The starting design is a nanobody that sits with all three CDRs against strands and loops of a PRC-barrel domain-containing protein from Micromonosporaceae. Nothing here is measured: both structures and binding effects are computational predictions.

Target: MSTYSGDLVGRALHARDNRPAGRITAVYHYPVVMCAPAGAVAVSSGLLRRSRLVDLQDADVVDGVLTVPHDRDTIRRAPHAGLGGGGTLSEPDAAKVREHYRSAAQPV

Starting design: EVQLVESGGRLVRTGGSLRLSCAASGFTYDILQMGWFRQAPGKEREVVAAISVVINITTHASFVKGRFTISRDNAKNTVYLQMNSLKPEDTAVYYCAAATTIGGIPPEAFKYWGQGTQVTVSS

Backbone model:
């Protein structure tokens, strides 16, 4: 097994508009049954606080900066990461994360 | 700047196997995913398989799932396409590509492209 994600852990993550949102503390996969092409990361402001889960769908790196298409306020309201430090999210937790970012991206 | 070099394309018989390699060099820190595309004469370039190199999520096109497998080495600078049970309809130029994005796999999402390697499958 070579599922090593060290390239992401420790990287700064920016919200839409290039606003800083924190640093990546862990990498998560969604359950295979959800057929997601991307995963999620736990992001904290660097003070050993509980991290927030951030969906990576459509993330981009521009001039060395990893940026997600989510507002910083959306990230600040996202579900917290658990204490595990990575791995595959449970189906309920994965559903919460994906719904949180889907609803924030689709005004009604 | 990123440079991609494919190798391994050649003539093989129907039912044969072939392994393609793609070496990435230059400033690869920004690369979040790599993939293999193919283009047969008169057809549009189409995705074969992709891997998110930062989180190791693989995706395979439905037409090749089960026969082809994308993988990468531990250094994250080389990806492979293992092709088994080759058919004449797999004949195409195979391209390695790299993206700074994750999640989408259409050709437009990929910024860097190799020059291609020819795979020909004979009867």
């Amino acid at each position: 097994m070579s599922t090593y994600s060290g390239d992401l852990v420790g990287r700064a993550l920016h919200a839409r508009d290039n606003r800083p949102a924190g640093r990546i503390t862990a990498v998560y996969h969604y359950p295979v049954v959800m057929c997601a092409p991307a995963g999620a990361v736990a992001v904290s402001s660097g003070l050993l606080r509980r991290s927030r889960l951030v969906d990576l769908q459509d993330a981009d790196v521009v001039d060395g900066v990893l940026t997600v298409p989510h507002d910083r306020d959306t990230i600040r309201r996202a579900p917290h990461a658990g204490l595990g430090g990575g791995g595959t999210l449970s189906e309920p937790d994965a559903a919460k994360v994906r719904e949180h970012y889907r609803s924030a991206a689709q005004p009604v | 700047e990123v440079q991609l070099v494919e190798s391994g394309g050649r003539l093989v018989r129907t039912g044969g196997s072939l392994r393609l390699s793609c070496a990435a060099s230059g400033f690869t820190y920004d690369i979040l995913q790599m993939g293999w595309f193919r283009q047969a004469p008169g057809k549009e370039r189409e995705v074969v398989a992709a891997i998110s190199v930062v989180i190791n999520i693989t995706t395979h096109a439905s037409f090749v799932k089960g026969r082809f497998t994308i993988s990468r080495d531990n250094a994250k600078n080389t990806v492979y396409l293992q092709m088994n049970s080759l058919k004449p309809e797999d004949t195409a130029v195979y391209y390695c590509a790299a993206a700074t994005t994750i999640g989408g796999i259409p050709p437009e999402a990929f910024k860097y492209w190799g020059q291609g390697t020819q795979v020909t499958v004979s009867s």

Numbering is sequential along each chain, and residues are the binder's unless marked as the target's. In CDR1, Tyr29 hydrogen-bonds to target Arg11, while Asp30 and Leu32 lean on target Val61. In CDR2, Val54 meets target Leu8, Ile55 covers target Val27 and Ala38, and Ile57 lies against target His29, Pro37 and Ala38. CDR3 pairs its backbone with target Asp58, Ala59 and Val61 through Thr100 and Ile102. Each candidate is compared with the working design, the best one so far.

## Candidate 1: I57L and I102V

Basically, I57L with I102V pushes predicted binding sharply downward. No reliable pose emerges. Valine shortens the side chain that fits against target Ala38, Leu56 and Ala59, and leucine shifts the branch point at 57. Either could spoil the fit.

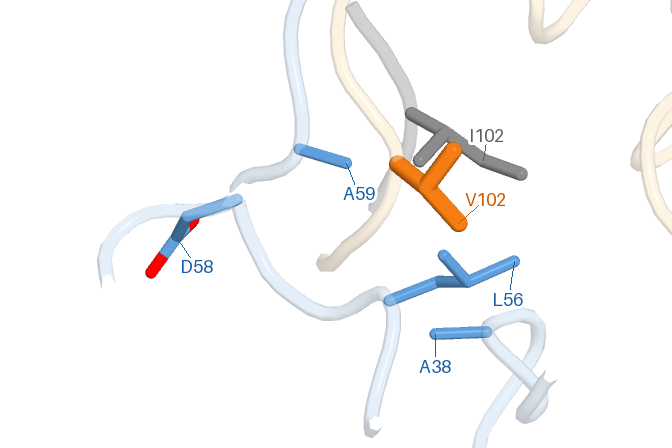
I102V beside target Ala38, Leu56 and Ala59, with the old side chain gray, the new one orange and target residues blue. Here and below, any dashes link polar atoms that lie close in one sampled model; the text goes by what most predictions agree on, which may be fewer bonds.

## Candidate 2: G104N

For the G104N variant, the interface is predicted to bind better. Asparagine, like glycine, only grazes target Gln57 and Asp58, but neighboring Gly103 gains a backbone hydrogen bond to target Gln57, suggesting a better-seated loop. G104N is carried forward.

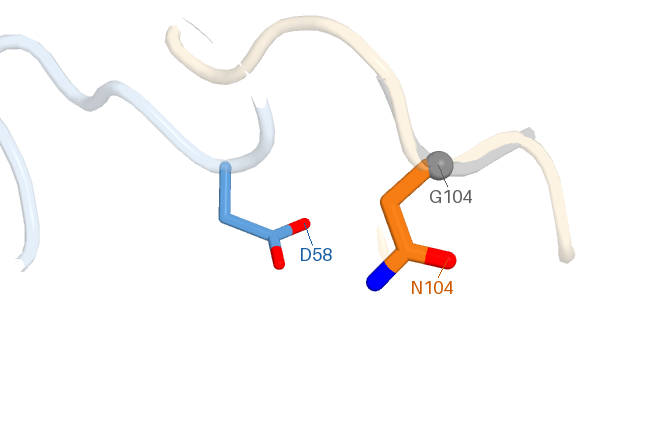
G104N beside target Asp58.

## Candidate 3: D30H and V54L

The binder is altered by D30H and V54L, and its modelled grip loosens greatly. Both put larger side chains at existing contacts, with target Val61 and Leu8 respectively. Crowding is plausible, but there is no trustworthy pose to check.

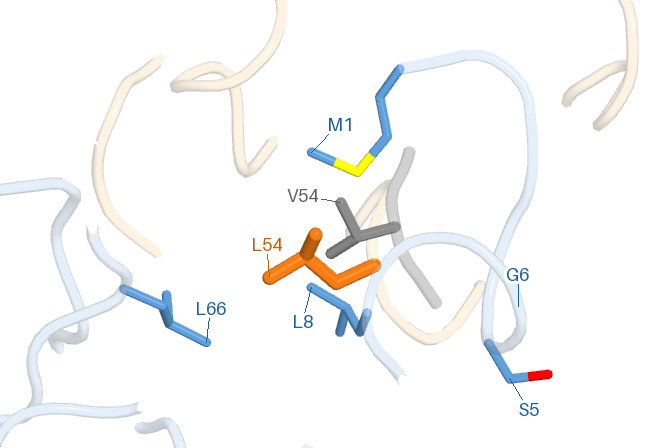
V54L near target Leu8 and Leu66.

## Candidate 4: Y29L and D30M

For Y29L with D30M, predicted binding is much lower. Leucine loses both the packing and the hydrogen bond that tyrosine makes with target Arg11. Met30 reaches target Arg11 as well as Val61, apparently without compensating.

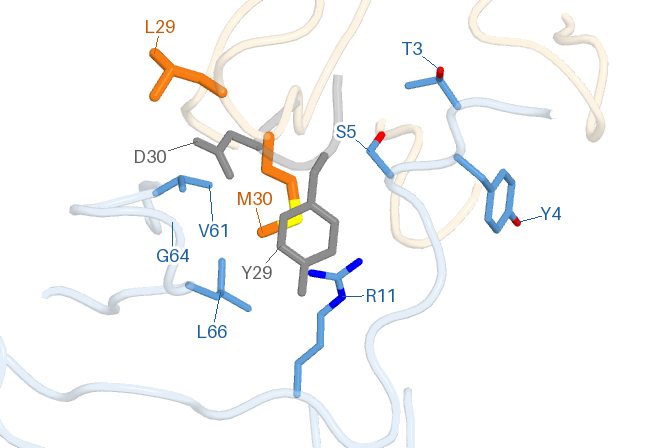
Y29L and D30M near target Arg11 and Val61.

## Candidate 5: I57T

I57T moves predicted binding essentially nowhere. Threonine keeps target His29 and Pro37, gives up target Ala38, and hydrogen-bonds to the proline's backbone. That looks like an even trade of nonpolar packing for a polar contact. Ile57 stays in the working design.

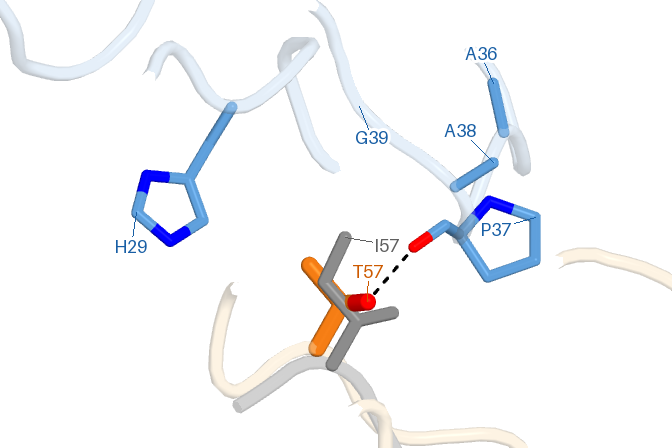
I57T near target His29, Pro37 and Ala38.

## Candidate 6: Y29F and L32P

With Y29F and L32P, the modelled interface binds far worse. Lacking the hydroxyl, Phe29 leaves target Arg11 for target Val61. Pro32 still touches that valine, but Asp30 no longer does, and Ile102 loses target Leu56 and Ala59. The missing hydroxyl or proline's constrained backbone may unsettle the wider interface.

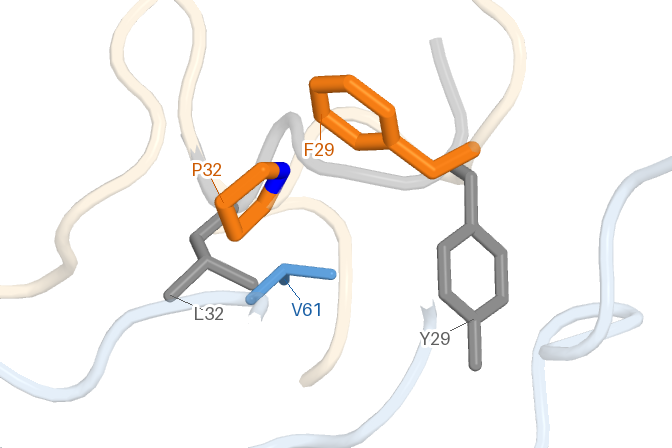
Y29F and L32P beside target Val61, with the old binder laid onto the new pose.

## Candidate 7: S52A and P106G

The binder takes S52A and P106G, and its predicted grip tightens. Ala52 just brushes target Pro37, where serine has no lasting contact, and neither residue at 106 holds the target. The contacts don't explain the gain. Both changes join the working design.

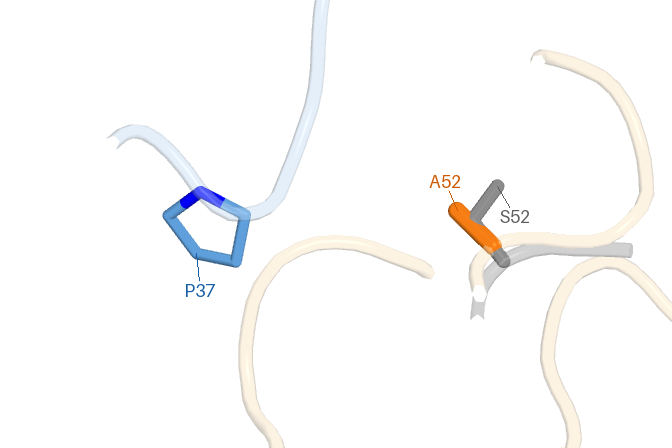
S52A beside target Pro37.

## Candidate 8: D30N

For D30N, computed binding is lower. Asparagine still rests on target Val61, and Ile55 even adds target Leu8, so lost packing is no explanation. Aspartate's negative charge may suit the neighborhood of target Arg11.

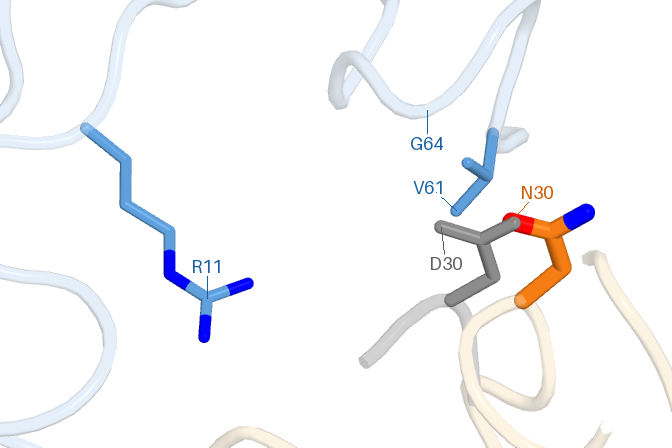
D30N near target Arg11 and Val61.

## Candidate 9: I55V and G103P

Together, I55V and G103P drive predicted binding far downward, leaving no dependable pose. Valine trims the side chain covering target Val27, Ala38 and Leu56. Proline restricts the backbone where Gly103 bonds to target Gln57. Either could be responsible.

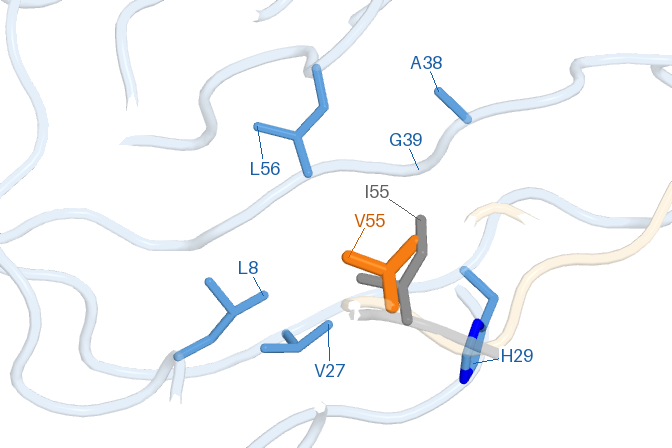
I55V among target Val27, Ala38 and Leu56.

## Candidate 10: I57F

The I57F variant is expected to bind about the same. The ring keeps target His29 and Pro37 but loses target Ala38, while Ile105 picks up the same proline. Extra bulk seems to buy nothing here, and the change is not kept.

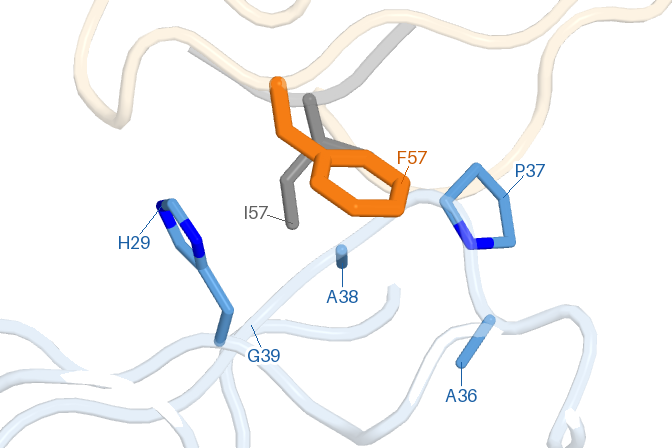
I57F near target His29, Pro37 and Ala38.

## Candidate 11: D30G and V54I

D30G and V54I go in, and the modelled grip becomes much looser. Gly30 scarcely reaches target Val61, while Ile54 spreads from target Leu8 onto target Tyr4 and Leu66. The pose shifts: Tyr29 gains target Val61 and Gly64, but Thr100 and Thr101 lose their hold on target Asp60 and Val61. The new packing seems a poor exchange for CDR3's hydrogen bonds.

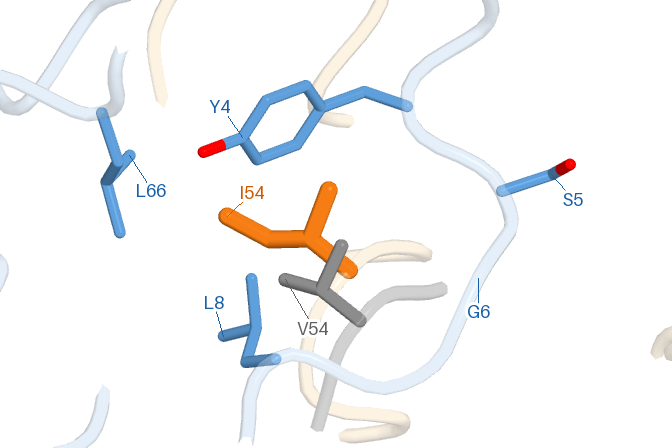
V54I among target Tyr4, Leu8 and Leu66.

## Candidate 12: D30P and N104Y

For D30P with N104Y, predicted binding is far lower, and the binder cannot be placed with confidence. Proline removes a charge and stiffens CDR1 beside target Val61, while tyrosine adds bulk near target Gln57 and Asp58. Their effects can't be separated.

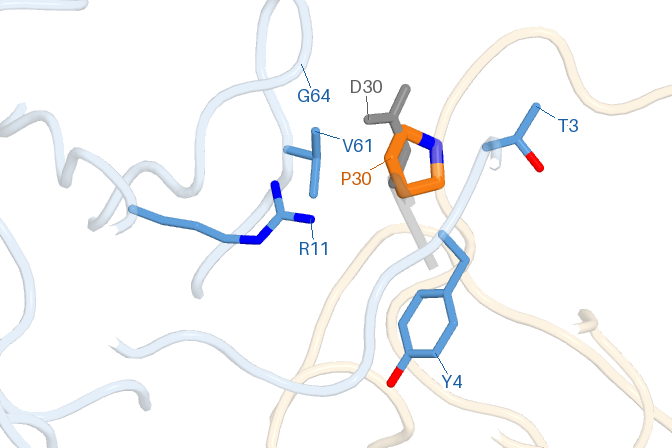
D30P near target Arg11 and Val61.

## Candidate 13: V54H and T59K

Basically, V54H with T59K pushes computed binding downward. His54 keeps target Leu8 and adds target Asp7, but Ile55 loses target Ala38. Position 59 swaps a glancing contact with target Pro37 for one with target Cys35. The larger, more polar histidine may displace its neighbor.

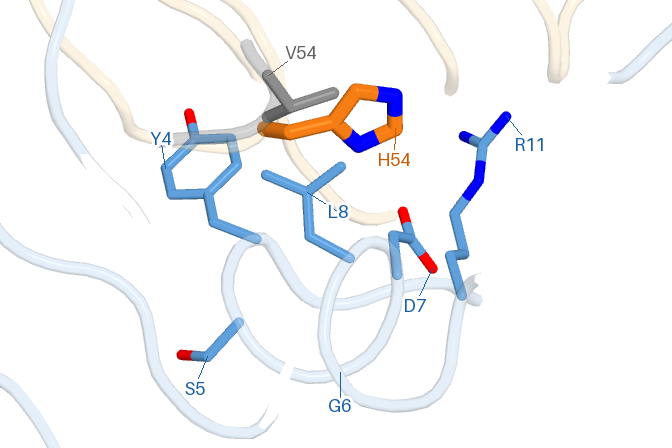
V54H beside target Asp7 and Leu8.

## Candidate 14: D30N and I57T

With D30N and I57T, the interface is predicted to bind much as before. Asn30 stays on target Val61, and Thr57 only skims the target loop that isoleucine presses against. Tyr29 regains a hydrogen bond to target Arg11 and Leu32 reaches target Leu66, perhaps offsetting the cost of D30N alone. The working design is unchanged.

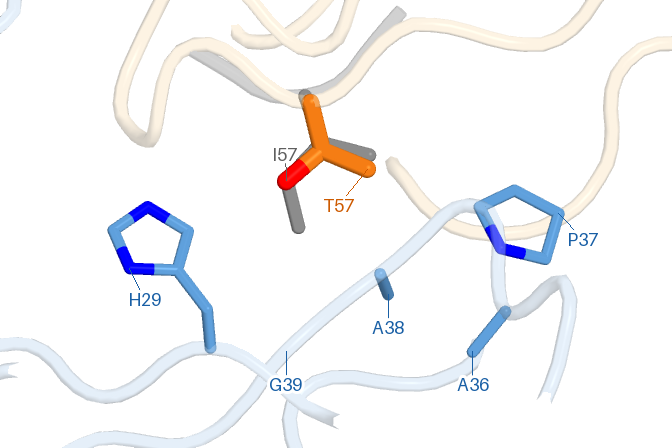
I57T near target His29, Ala36 and Pro37.

## Candidate 15: I55L and G103Y

The binder is altered by I55L and G103Y, and its predicted grip weakens drastically. No convincing pose results. Leucine may fit target Val27, Ala38 and Leu56 poorly, or the turn beside target Gln57 may need glycine's flexibility.

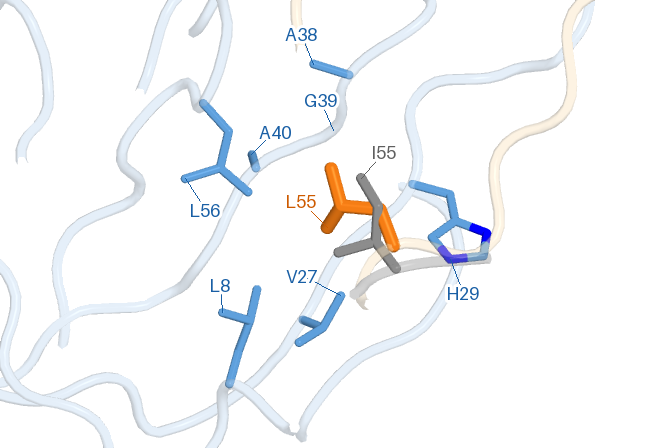
I55L among target Val27, Ala38 and Leu56, with the variant laid onto the earlier design's pose.

## Candidate 16: D30N and V54I

For D30N with V54I, expected binding is much lower. Ile54 leaves target Leu8 for target Tyr4 and Leu66, and Asn30 nearly lets go of target Val61. Despite new contacts from Leu32 and Ile105, Thr100 and Thr101 disengage as in candidate 11. The drop exceeds that of D30N alone, implicating isoleucine's extra carbon.

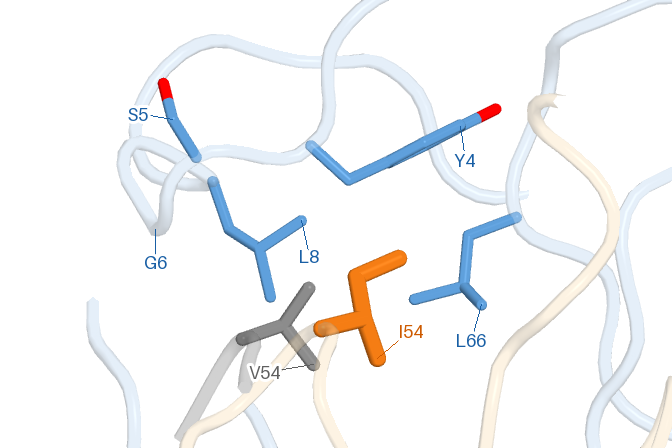
V54I near target Tyr4, Leu8 and Leu66.

## Candidate 17: I57T and F110Y

I57T with F110Y pushes predicted binding upward. Thr57 trades isoleucine's packing for a hydrogen bond to target His29, and Ile105 settles onto target Pro37. Neither residue at 110 makes lasting target contact. Since I57T alone is neutral on an earlier working design, Tyr110 may help indirectly. Both changes are kept.

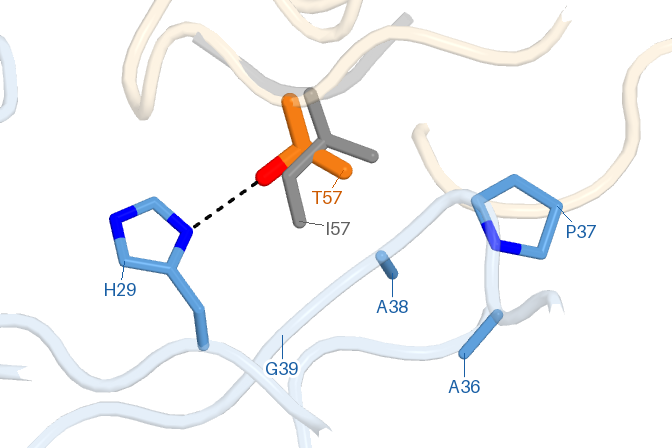
I57T beside target His29 and Pro37.

## What this target wants

Candidate 17 is the best overall, with far better predicted binding than the start. It carries S52A, I57T, G104N, P106G and F110Y.

Final design: EVQLVESGGRLVRTGGSLRLSCAASGFTYDILQMGWFRQAPGKEREVVAAIAVVINTTTHASFVKGRFTISRDNAKNTVYLQMNSLKPEDTAVYYCAAATTIGNIGPEAYKYWGQGTQVTVSS

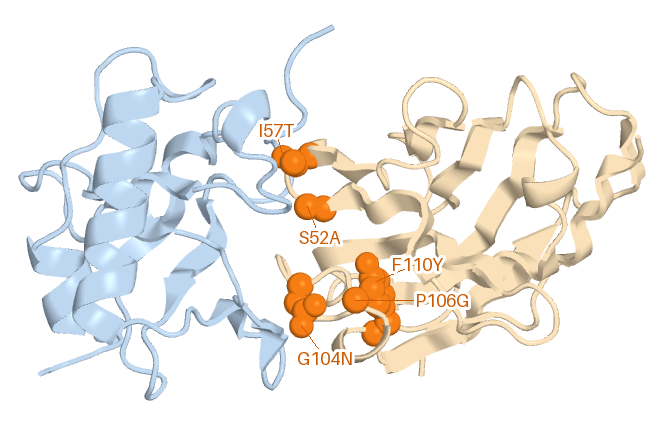
The final complex, with the target pale blue, the binder pale orange and side chains that differ from the start as orange spheres.

The predictions favor a CDR3 whose backbone bonds along target Gln57 to Val61, with Thr100 and Thr101 against target Asp60 and hydrophobic Ile102 against target Ala38, Leu56 and Ala59. In CDR2 they favor closely sized nonpolar side chains: Val54 on target Leu8, and Ile55 on target Val27 and Ala38. Position 57 is more forgiving, accepting isoleucine, phenylalanine or threonine.

In CDR1 they favor Asp30 and Leu32 on target Val61, along with Tyr29, although its bond to target Arg11 comes and goes and is absent from the final model.

They disfavor enlarging Val54, especially where extra packing costs Thr100 its hydrogen bonds. Reshaping Ile55 or Ile102, replacing Gly103 and putting proline into CDR1 also look risky, though that evidence comes entirely from paired changes.